# Reshaping a nanobody against a HEPN domain-containing protein

Let's begin with the surface that the nanobody covered. Our target was a HEPN domain-containing protein, and the site lay across two helices and part of the connecting loop, where hydrophobic side chains sat among charged ones.

The target sequence: MDNSLLDYCNEMASITSSYPDLQNRNIVGRAYYHAFHHAKFHLDSRLDWIQTTTKGGVHMQLYSKLKGYDKEVSSITKLNAEKLYSKLNALKKLRTRADYKLESVITKEIANFSIEESKRISELFIEI

The starting nanobody: EVQLVESGGGLVQAGGSLRLSCVASGIFSDDNFLAWYRQPPGNERDWVATIFDGETRYADSVKGRFTVSRDNAKNTLYLQMNSLEPEDTATYYCWDFDRKIWGQGTLVTVSS

In silico complex, binder last:
Amino acid sequence: MDNSLLDYCNEMASITSSYPDLQNRNIVGRAYYHAFHHAKFHLDSRLDWIQTTTKGGVHMQLYSKLKGYDKEVSSITKLNAEKLYSKLNALKKLRTRADYKLESVITKEIANFSIEESKRISELFIEI
Amino acid sequence: EVQLVESGGGLVQAGGSLRLSCVASGIFSDDNFLAWYRQPPGNERDWVATIFDGETRYADSVKGRFTVSRDNAKNTLYLQMNSLEPEDTATYYCWDFDRKIWGQGTLVTVSS
């Protein structure tokens, strides 16, 4: 699985920008995108992936499956599904803040948090 | 105005444990981005741990020994410190990234 997007986030985080809030918002968004597509790739191609009854787009279907965890995600443990859901949900909340809450400041520390959680999601799939 | 008050510091022997508390006069929620920092004597403030929405990050120097947690019902952030070393001697501060406020600090001294 390609890590170039996460590598890009790390490079951007090391650069001083004239627009630090905007740079950090982009990092948060890219870190979430990396983590989401890593999770979907591994669930689609390596783990049992059964069609859910959940309505909605690809993001809602993935989260519903992870939160449900049960017989529809039979190749990973309940504990690992819960860890994955918790990490993805935290990243989604930060991405929503970065995209839609323009009055909030996205600090470098928030961007670094997003990078680290995205990395941990990729590492979790090595273990399961 | 929201204020943060740390407590639980003190003198402890190396290998010992302490639990720090940071009580807010306002409401903490899972959407608050909170952290612990520490300032060793004569040095700058160093990041220790961060918590957001139940997810945590730790500085390498404390990983495996310290645990950050939050009790939203009590508006309290905790730092459980185990296997304390003399290098952990510092004034510990809680930090609220969203409100941009520091607490006043609590001193931890670890003797050999």
């Amino acid at each position: 699985m390609d890590n170039s997007l996460l590598d890009y986030c790390n490079e951007m985080a090391s650069i001083t920008s004239s627009y630090p809030d905007l740079q950090n918002r982009n990092i948060v968004g890219r870190a979430y995108y990396h983590a989401f597509h890593h999770a979907k790739f591994h669930l689609d191609s390596r783990l049992d992936w059964i069609q859910t009854t959940t309505k909605g787009g690809v993001h809602m279907q993935l989260y519903s499956k992870l939160k449900g965890y049960d017989k529809e995600v039979s190749s990973i443990t309940k504990l690992n599904a819960e860890k994955l859901y918790s990490k993805l949900n935290a990243l989604k909340k930060l991405r929503t803040r970065a995209d839609y809450k323009l009055e909030s400041v996205i600090t470098k520390e928030i961007a670094n948090f997003s990078i680290e959680e995205s990395k941990r999601i990729s590492e979790l799939f090595i273990e399961i | 105005e929201v204020q943060l008050v740390e407590s639980g510091g003190g003198l402890v022997q190396a290998g010992g444990s302490l639990r720090l508390s940071c009580v807010a006069s306002g409401i903490f929620s899972d959407d608050n981005f909170l952290a612990w920092y520490r300032q060793p004597p004569g040095n700058e403030r160093d990041w220790v741990a961060t918590i957001f929405d139940g997810e945590t990050r730790y500085a390498d120097s404390v990983k495996g020994r310290f645990t950050v947690s939050r009790d939203n019902a009590k508006n309290t952030l905790y730092l459980q410190m185990n296997s304390l070393e003399p290098e952990d001697t510092a004034t510990y501060y809680c930090w609220d990234f969203d409100r941009k406020i520091w607490g006043q600090g609590t001193l931890v001294t670890v003797s050999s």

Every structure and every effect on binding that I describe was predicted by computation, and none was measured. Residues are numbered sequentially along each chain, without an antibody numbering scheme.

At the outset, the binder's Phe33 and Phe52 lay against the target's Leu94 and Phe113. Around them, the binder's Asp31 and Asp53 formed salt bridges to target Lys93, Glu55 to target Lys87, and Asp98 to target Arg97. In each round, a script mutated the best design so far, which I'll call the current lead.

## Round 1: Phe33Tyr/Phe52Trp

Phe33Tyr/Phe52Trp ranked far lower than the starting design and was dropped. In CDR1, Phe33 had rested on the target's Leu94, Ile110 and Phe113, while Phe52 in CDR2 covered target Ala90, Lys93, Leu94 and Phe113. The variant could not be placed reliably. A hydroxyl in greasy surroundings or a larger ring might have spoiled the fit, but the two arrived together.

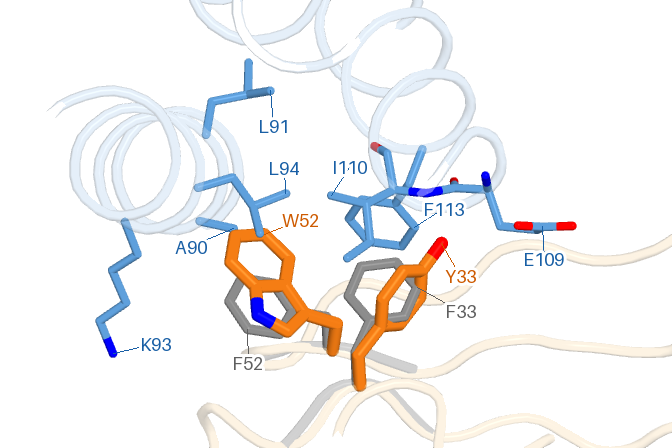
Phe33Tyr/Phe52Trp overlaid on the earlier pose near target Leu94 and Phe113, with old side chains gray, new ones orange and target residues blue. In every panel, a dashed line is a polar contact in that particular model; the text counts only contacts that most of the models share.

## Round 2: Asp31Ile/Phe33Met

Asp31Ile/Phe33Met was a much poorer predicted binder, so the starting design stayed. In CDR1, Asp31 had paired with target Lys93 and made a backbone hydrogen bond to target Arg97. Isoleucine cannot form that salt bridge, and methionine replaced a flat ring with a flexible chain. Either loss could have mattered, and no dependable complex emerged to inspect.

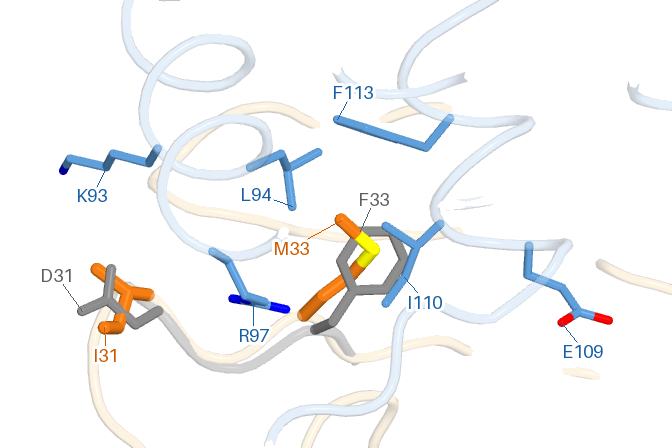
Asp31Ile/Phe33Met with target Lys93, Leu94, Arg97, Ile110 and Phe113.

## Round 3: Phe33Trp/Arg57Lys

With Phe33Trp/Arg57Lys, the design ranked far lower and was set aside. The binder's Arg57, in CDR2, had lain along target Phe113 and Glu116. Lysine kept its charge but lacked its flat guanidinium group, while tryptophan needed more room than Phe33. Both mutations looked conservative, yet the binder's position became uncertain, perhaps because shape mattered as well as chemical class.

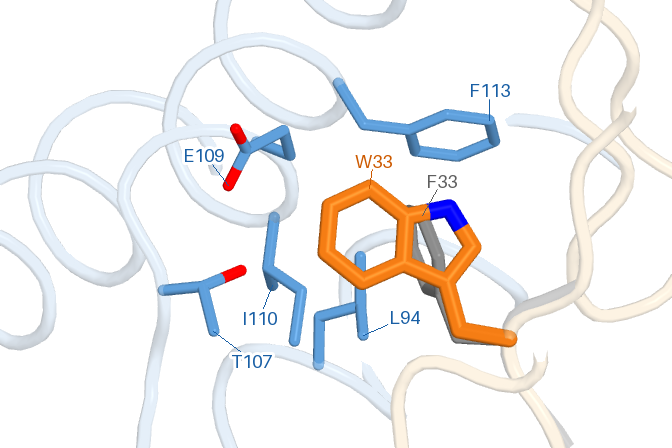
Phe33Trp superimposed on the earlier pose, beside target Leu94, Ile110 and Phe113.

## Round 4: Phe33Val/Glu55Arg

Phe33Val/Glu55Arg fell far below the current lead. Glu55, in CDR2, had hydrogen-bonded to target Ser86 and paired with target Lys87, which an arginine might repel. Valine, meanwhile, was probably too short to cover the surface beneath the binder's Phe33. Without a trustworthy model of the complex, both explanations remained guesses.

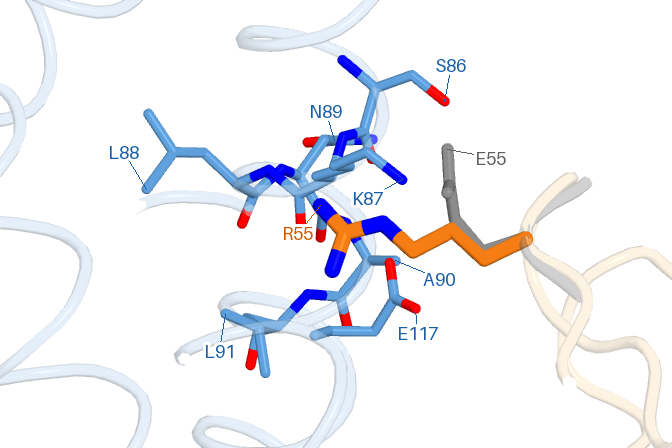
Glu55Arg laid onto the earlier pose, near target Ser86, Lys87, Ala90 and Glu117.

## Round 5: Gly54Ile/Phe97Tyr

Gly54Ile/Phe97Tyr ranked higher and became the current lead. Gly54 in CDR2 had made no lasting contact, whereas isoleucine reached the target's Ser86. In CDR3, Tyr97 leaned on target Glu109 as phenylalanine had. Elsewhere, the binder's Glu55 came against target Glu117, and its Asp53 lost some packing on target Lys93. Filling empty space beside the helix was a plausible benefit, though the tyrosine could also have contributed.

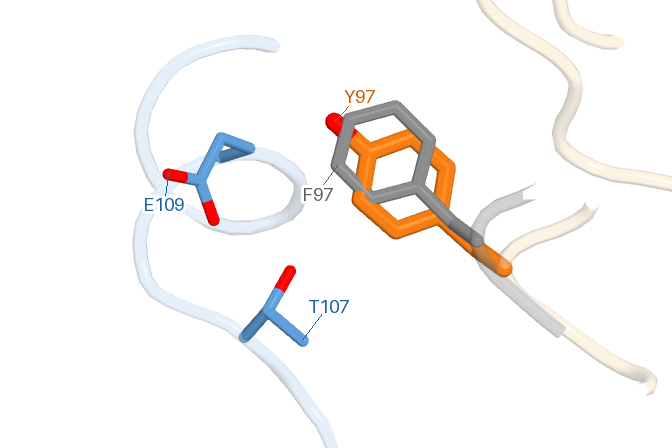
Phe97Tyr beside target Thr107 and Glu109.

## Round 6: Phe33Trp/Tyr97Glu

A far poorer predicted binder came from Phe33Trp/Tyr97Glu, and neither mutation was kept. The binder's Tyr97 had touched target Glu109, so glutamate there risked bringing like charges together. Tryptophan again altered the ring facing target Leu94, Ile110 and Phe113. The prediction settled on no clear arrangement, leaving the blame undivided.

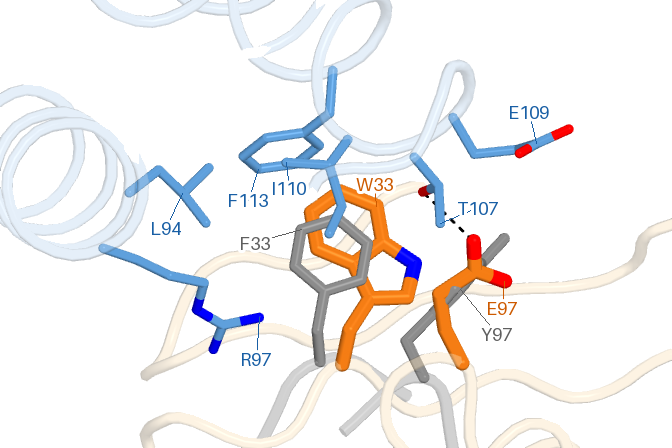
Phe33Trp/Tyr97Glu with target Leu94, Glu109, Ile110 and Phe113.

## Round 7: Asp30Glu

Asp30Glu left the ranking essentially unchanged and was not carried forward. This CDR1 aspartate had only grazed the target's Lys93, and the longer glutamate reached it to form a salt bridge. Why no gain? That lysine already had acidic partners on the binder, and another probably added little once the cost of shedding water was paid.

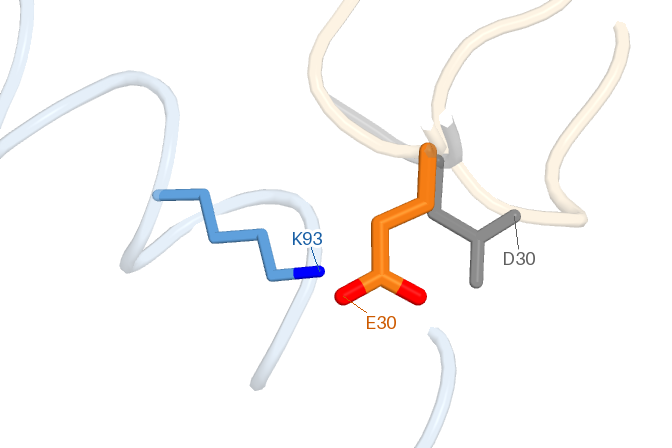
Asp30Glu next to target Lys93.

## Round 8: Asp98Phe

Asp98Phe gave a better predicted binder, which took over as the current lead. In CDR3, Asp98 had formed a salt bridge with target Arg97. Phenylalanine instead lay against that arginine and reached target Ile110, while the backbone hydrogen bond from the binder's Asp31 to the arginine disappeared.

Notice that a single mutation gave up polar interactions and still came out ahead. Arginine offers a flat face and a hydrocarbon stem as well as a charge, and covering it along with an isoleucine was apparently worth more than the ion pair.

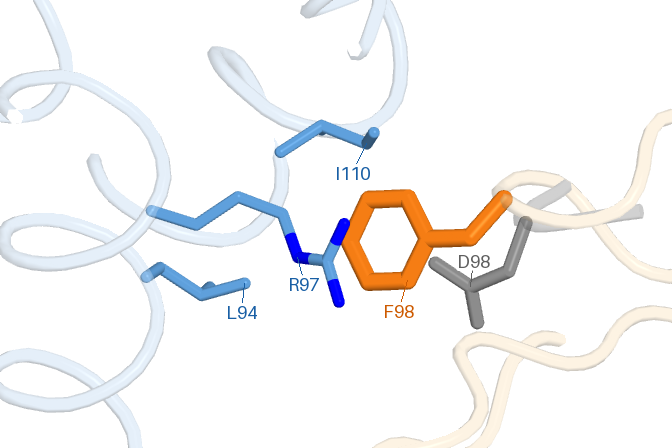
Asp98Phe among target Leu94, Arg97 and Ile110.

## Round 9: Arg57Asn

Arg57Asn ranked much lower, leaving the current lead in place. Arginine had rested on target Phe113 and Glu116, whereas asparagine hydrogen-bonded to target Lys87 and Glu117 and touched Arg120. The effects spread: the binder's Phe52 left target Phe113, and its Lys100 left target Val105, although Glu55 gained target Ala90 and Phe98 gained target Leu94. My reading is that the binder shifted, and the new contacts did not repay the lost coverage of the target's phenylalanine.

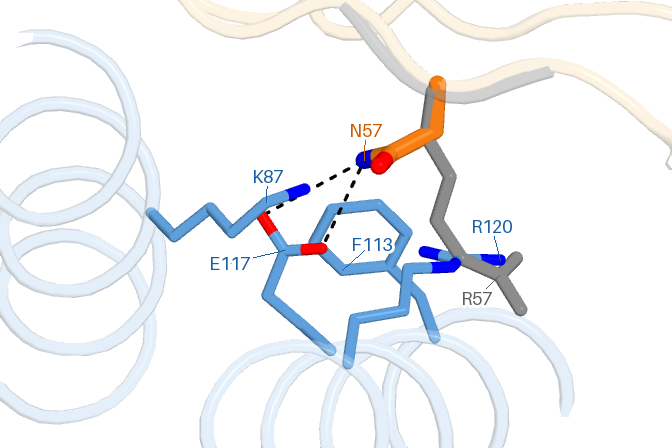
Arg57Asn with the old binder laid onto the new pose, near target Lys87, Phe113, Glu117 and Arg120.

## Round 10: Phe28Leu/Glu55Leu

Phe28Leu/Glu55Leu ranked higher, and both mutations entered the current lead. The binder's Glu55 had bonded to target Ser86 and Lys87, but also sat near the like charge of target Glu117. Leucine gave up those polar bonds, removed the repulsion and nestled among target Lys87, Ala90, Leu91, Phe113 and Glu117. Its neighbours gained packing too: Asp53 on target Ala90, Ile54 on target Lys87, and Arg57 on target Glu117.

Position 28 in CDR1 had no persistent contact before or after. That made Leu55 the likelier cause, although it was not tested alone.

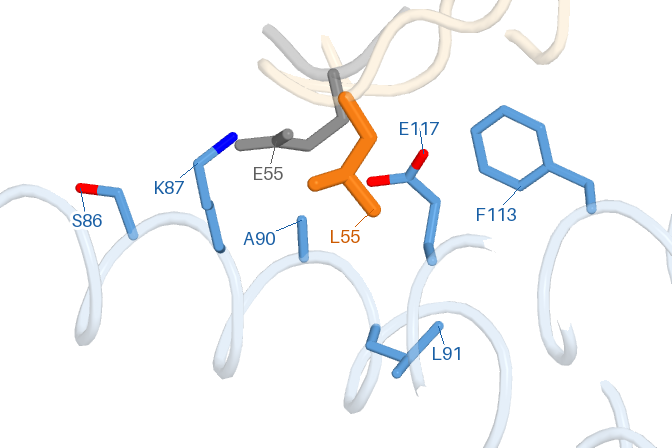
Glu55Leu with target Ser86, Lys87, Ala90, Leu91, Phe113 and Glu117.

## Round 11: Phe52Trp/Phe98Trp

Phe52Trp/Phe98Trp came out about level with the current lead, which kept its phenylalanines. Trp52 retained contact with target Lys93, Leu94 and Phe113 and added a hydrogen bond to the backbone of target Ala90. Trp98 spread beyond target Arg97 and Ile110 to Leu94, Ser104 and Ile106. The added contacts did not explain the flat result. Still, there was room for Trp52 here, which cast suspicion on Phe33Tyr in the first round.

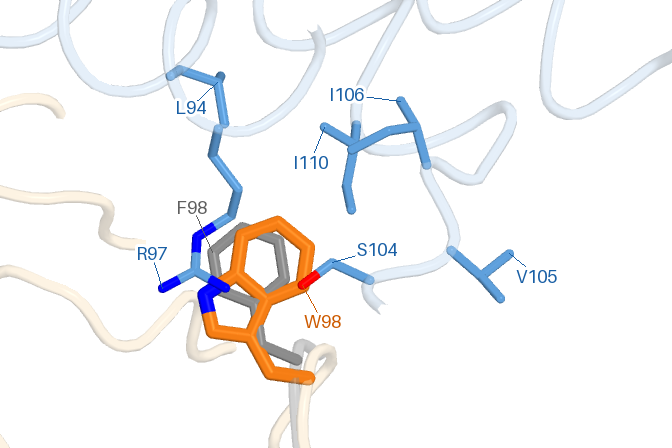
Phe98Trp against target Leu94, Arg97, Ser104, Ile106 and Ile110.

## Round 12: Tyr97Lys

Tyr97Lys made a far poorer predicted binder and was discarded. In the current lead, the tyrosine lay against target Glu109 and Ile110. Lysine formed a salt bridge with that glutamate and touched target Thr107 and Ile110, so the contacts alone would hardly have warned us. Perhaps a broad, rigid ring suited this surface better than a flexible chain whose charge was costly to take out of water.

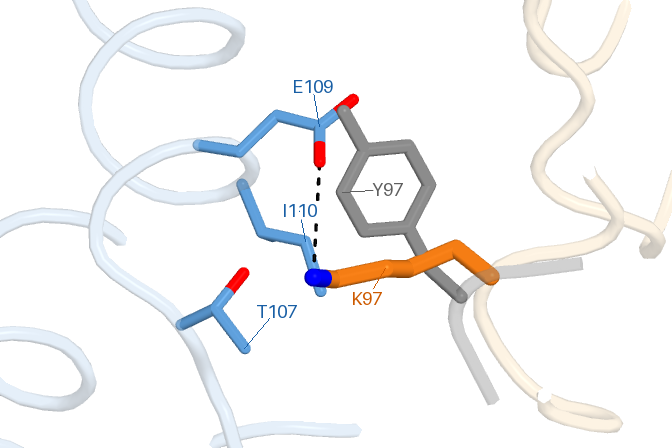
Tyr97Lys near target Thr107, Glu109 and Ile110.

## Round 13: Phe33Val/Leu55Phe

Phe33Val/Leu55Phe ranked far below the current lead and went no further. Both original side chains had touched the target's Phe113, and after one shrank and the other grew, the binder had no well-defined seat. Valine may have left a gap, or phenylalanine may have crowded target Ala90 and Leu91. Simply keeping both positions hydrophobic was not enough.

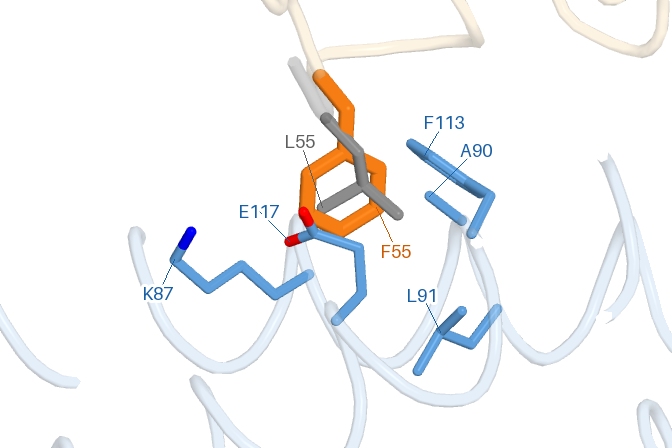
Leu55Phe among target Lys87, Ala90, Leu91, Phe113 and Glu117.

## Round 14: Leu55Glu/Phe98Asp

Leu55Glu/Phe98Asp, which restored two starting residues, ranked much lower and was rejected. The salt bridges to target Lys87 and Arg97 returned, along with hydrogen bonds to target Ser86 and Arg97, and the binder's Asp53 gained one to target Asn89. But the like-charge encounter with target Glu117 returned too, and the mutated positions no longer covered target Ala90, Leu91 and Ile110. This supported the idea that these sites favored hydrophobic packing over ion pairs.

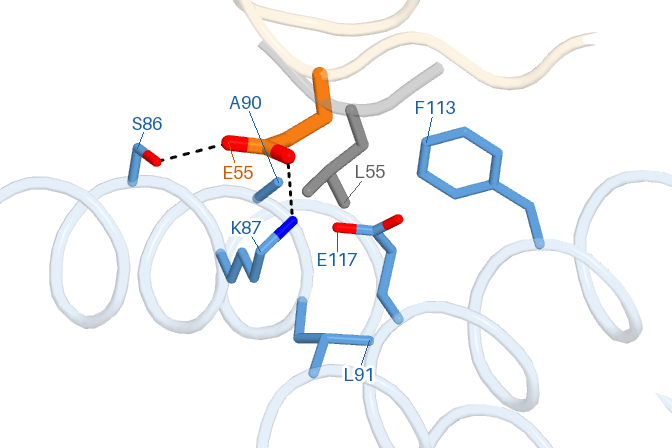
Leu55Glu with target Ser86, Lys87, Ala90, Leu91 and Glu117.

## Round 15: Arg57Asn

Arg57Asn ranked about the same as the current lead this time, and arginine stayed. Asparagine gave up contact with target Glu116 and Glu117, but held on to target Phe113 and hydrogen-bonded to Arg120. The binder's Lys63 also came near that positively charged arginine.

Unlike in round 9, the binder's Phe52 remained on target Phe113. Leu55, acquired in between along with Leu28, may have steadied CDR2. The same mutation thus had quite different predicted effects in two backgrounds.

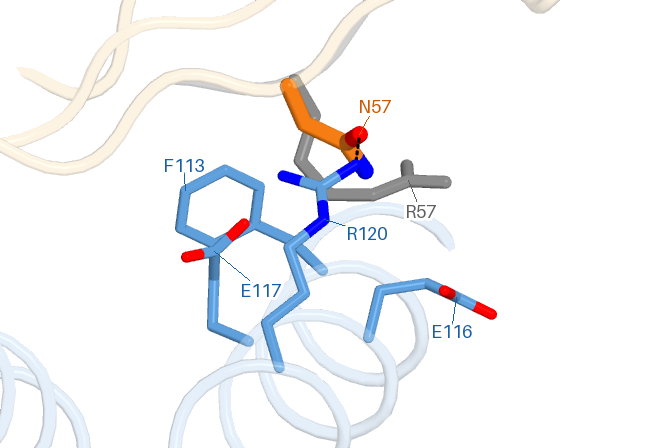
Arg57Asn beside target Phe113, Glu116, Glu117 and Arg120.

## Round 16: Leu55Lys/Arg57Gln

Leu55Lys/Arg57Gln was a much poorer predicted binder than the current lead, and no convincing complex was found. Lysine would have brought a charge to the site by target Ala90 and Leu91, close to the target's own Lys87. Glutamine removed a positive charge beside target Glu116 and Glu117. Since position 57 had just tolerated asparagine, the lysine was the stronger suspect, though an unproven one.

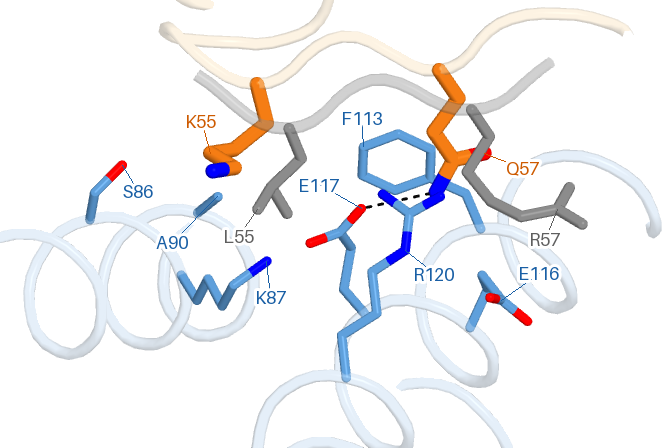
Leu55Lys/Arg57Gln with target Lys87, Ala90, Phe113, Glu116 and Glu117.

## Round 17: Phe52Lys/Ile54Phe

After Phe52Lys/Ile54Phe, the ranking dropped steeply, so the current lead stood. The binder's Phe52 had lain on target Lys93, Leu94 and Phe113, where a lysine would meet both hydrophobic surface and a like charge. Phenylalanine at position 54 also added bulk beside target Ser86 and Lys87. The variant's placement was too uncertain to tell these effects apart.

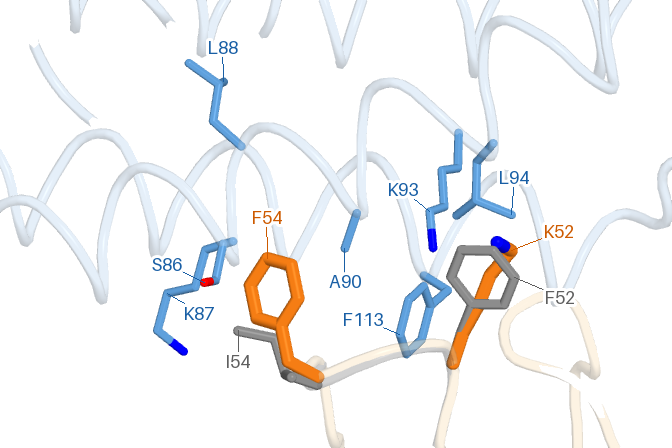
Phe52Lys/Ile54Phe overlaid on the earlier pose, near target Ser86, Lys87, Lys93, Leu94 and Phe113.

## Round 18: Ser29Asp

Ser29Asp made no appreciable difference to the ranking and was not adopted. Neither serine nor aspartate at this CDR1 position kept up any contact with the target, so the added charge presumably had little to act on.

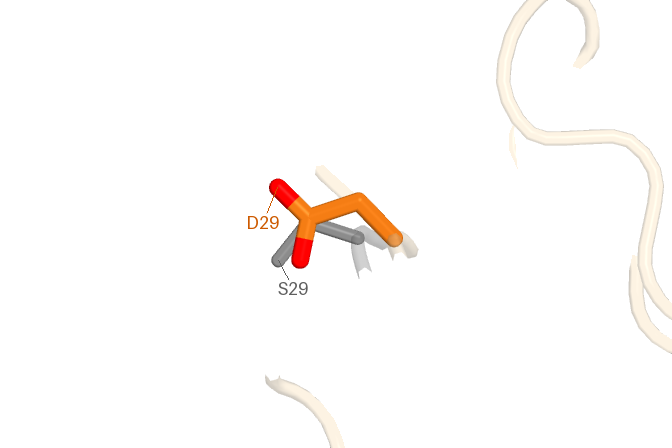
Ser29Asp, with no target residue close enough to be drawn.

## The resulting design: Phe28Leu/Gly54Ile/Glu55Leu/Phe97Tyr/Asp98Phe

The best design overall was the one from round 10, which also carried the mutations of rounds 5 and 8. It ranked far higher than the starting nanobody, and its interface was predicted with confidence.

Its sequence: EVQLVESGGGLVQAGGSLRLSCVASGILSDDNFLAWYRQPPGNERDWVATIFDILTRYADSVKGRFTVSRDNAKNTLYLQMNSLEPEDTATYYCWDYFRKIWGQGTLVTVSS

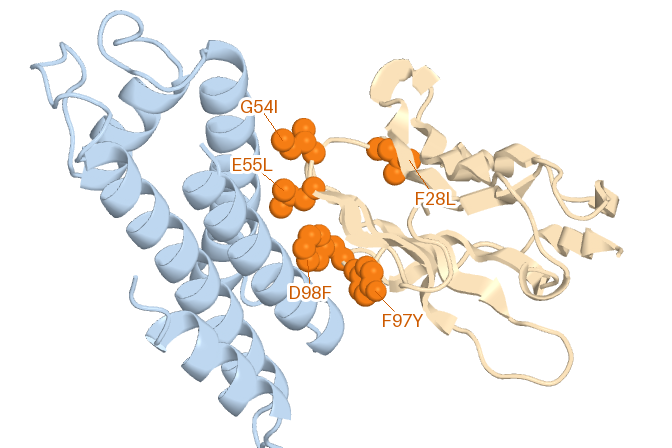
The whole final complex, with the target pale blue, the binder pale orange and the side chains that differ from the start as orange spheres.

So what did this target want? The predictions favored an aromatic core, with the binder's Phe33 and Phe52 over target Leu94 and Phe113. Every variant that replaced Phe33 ranked far lower, although each carried a second mutation. Positions 52 and 98 accepted tryptophan together, without benefit.

Around that core, the predictions favored more hydrophobic coverage, most directly with Phe98 against target Arg97 and Ile110. Leu55 by target Ala90 and Leu91, Ile54 by target Ser86 and Lys87, and Tyr97 over target Glu109 and Ile110 fitted the same picture, though each arrived in a pair. The binder's Asp31 and Asp53 kept their salt bridges to target Lys93, and arginine was the safer choice at position 57.

The predictions argued against replacing Phe33, against lysine at position 97 and aspartate at 98, and, on the weaker evidence of paired mutations, against charges at 52 or 55. On this surface, they favored well-fitted hydrophobic side chains over additional salt bridges.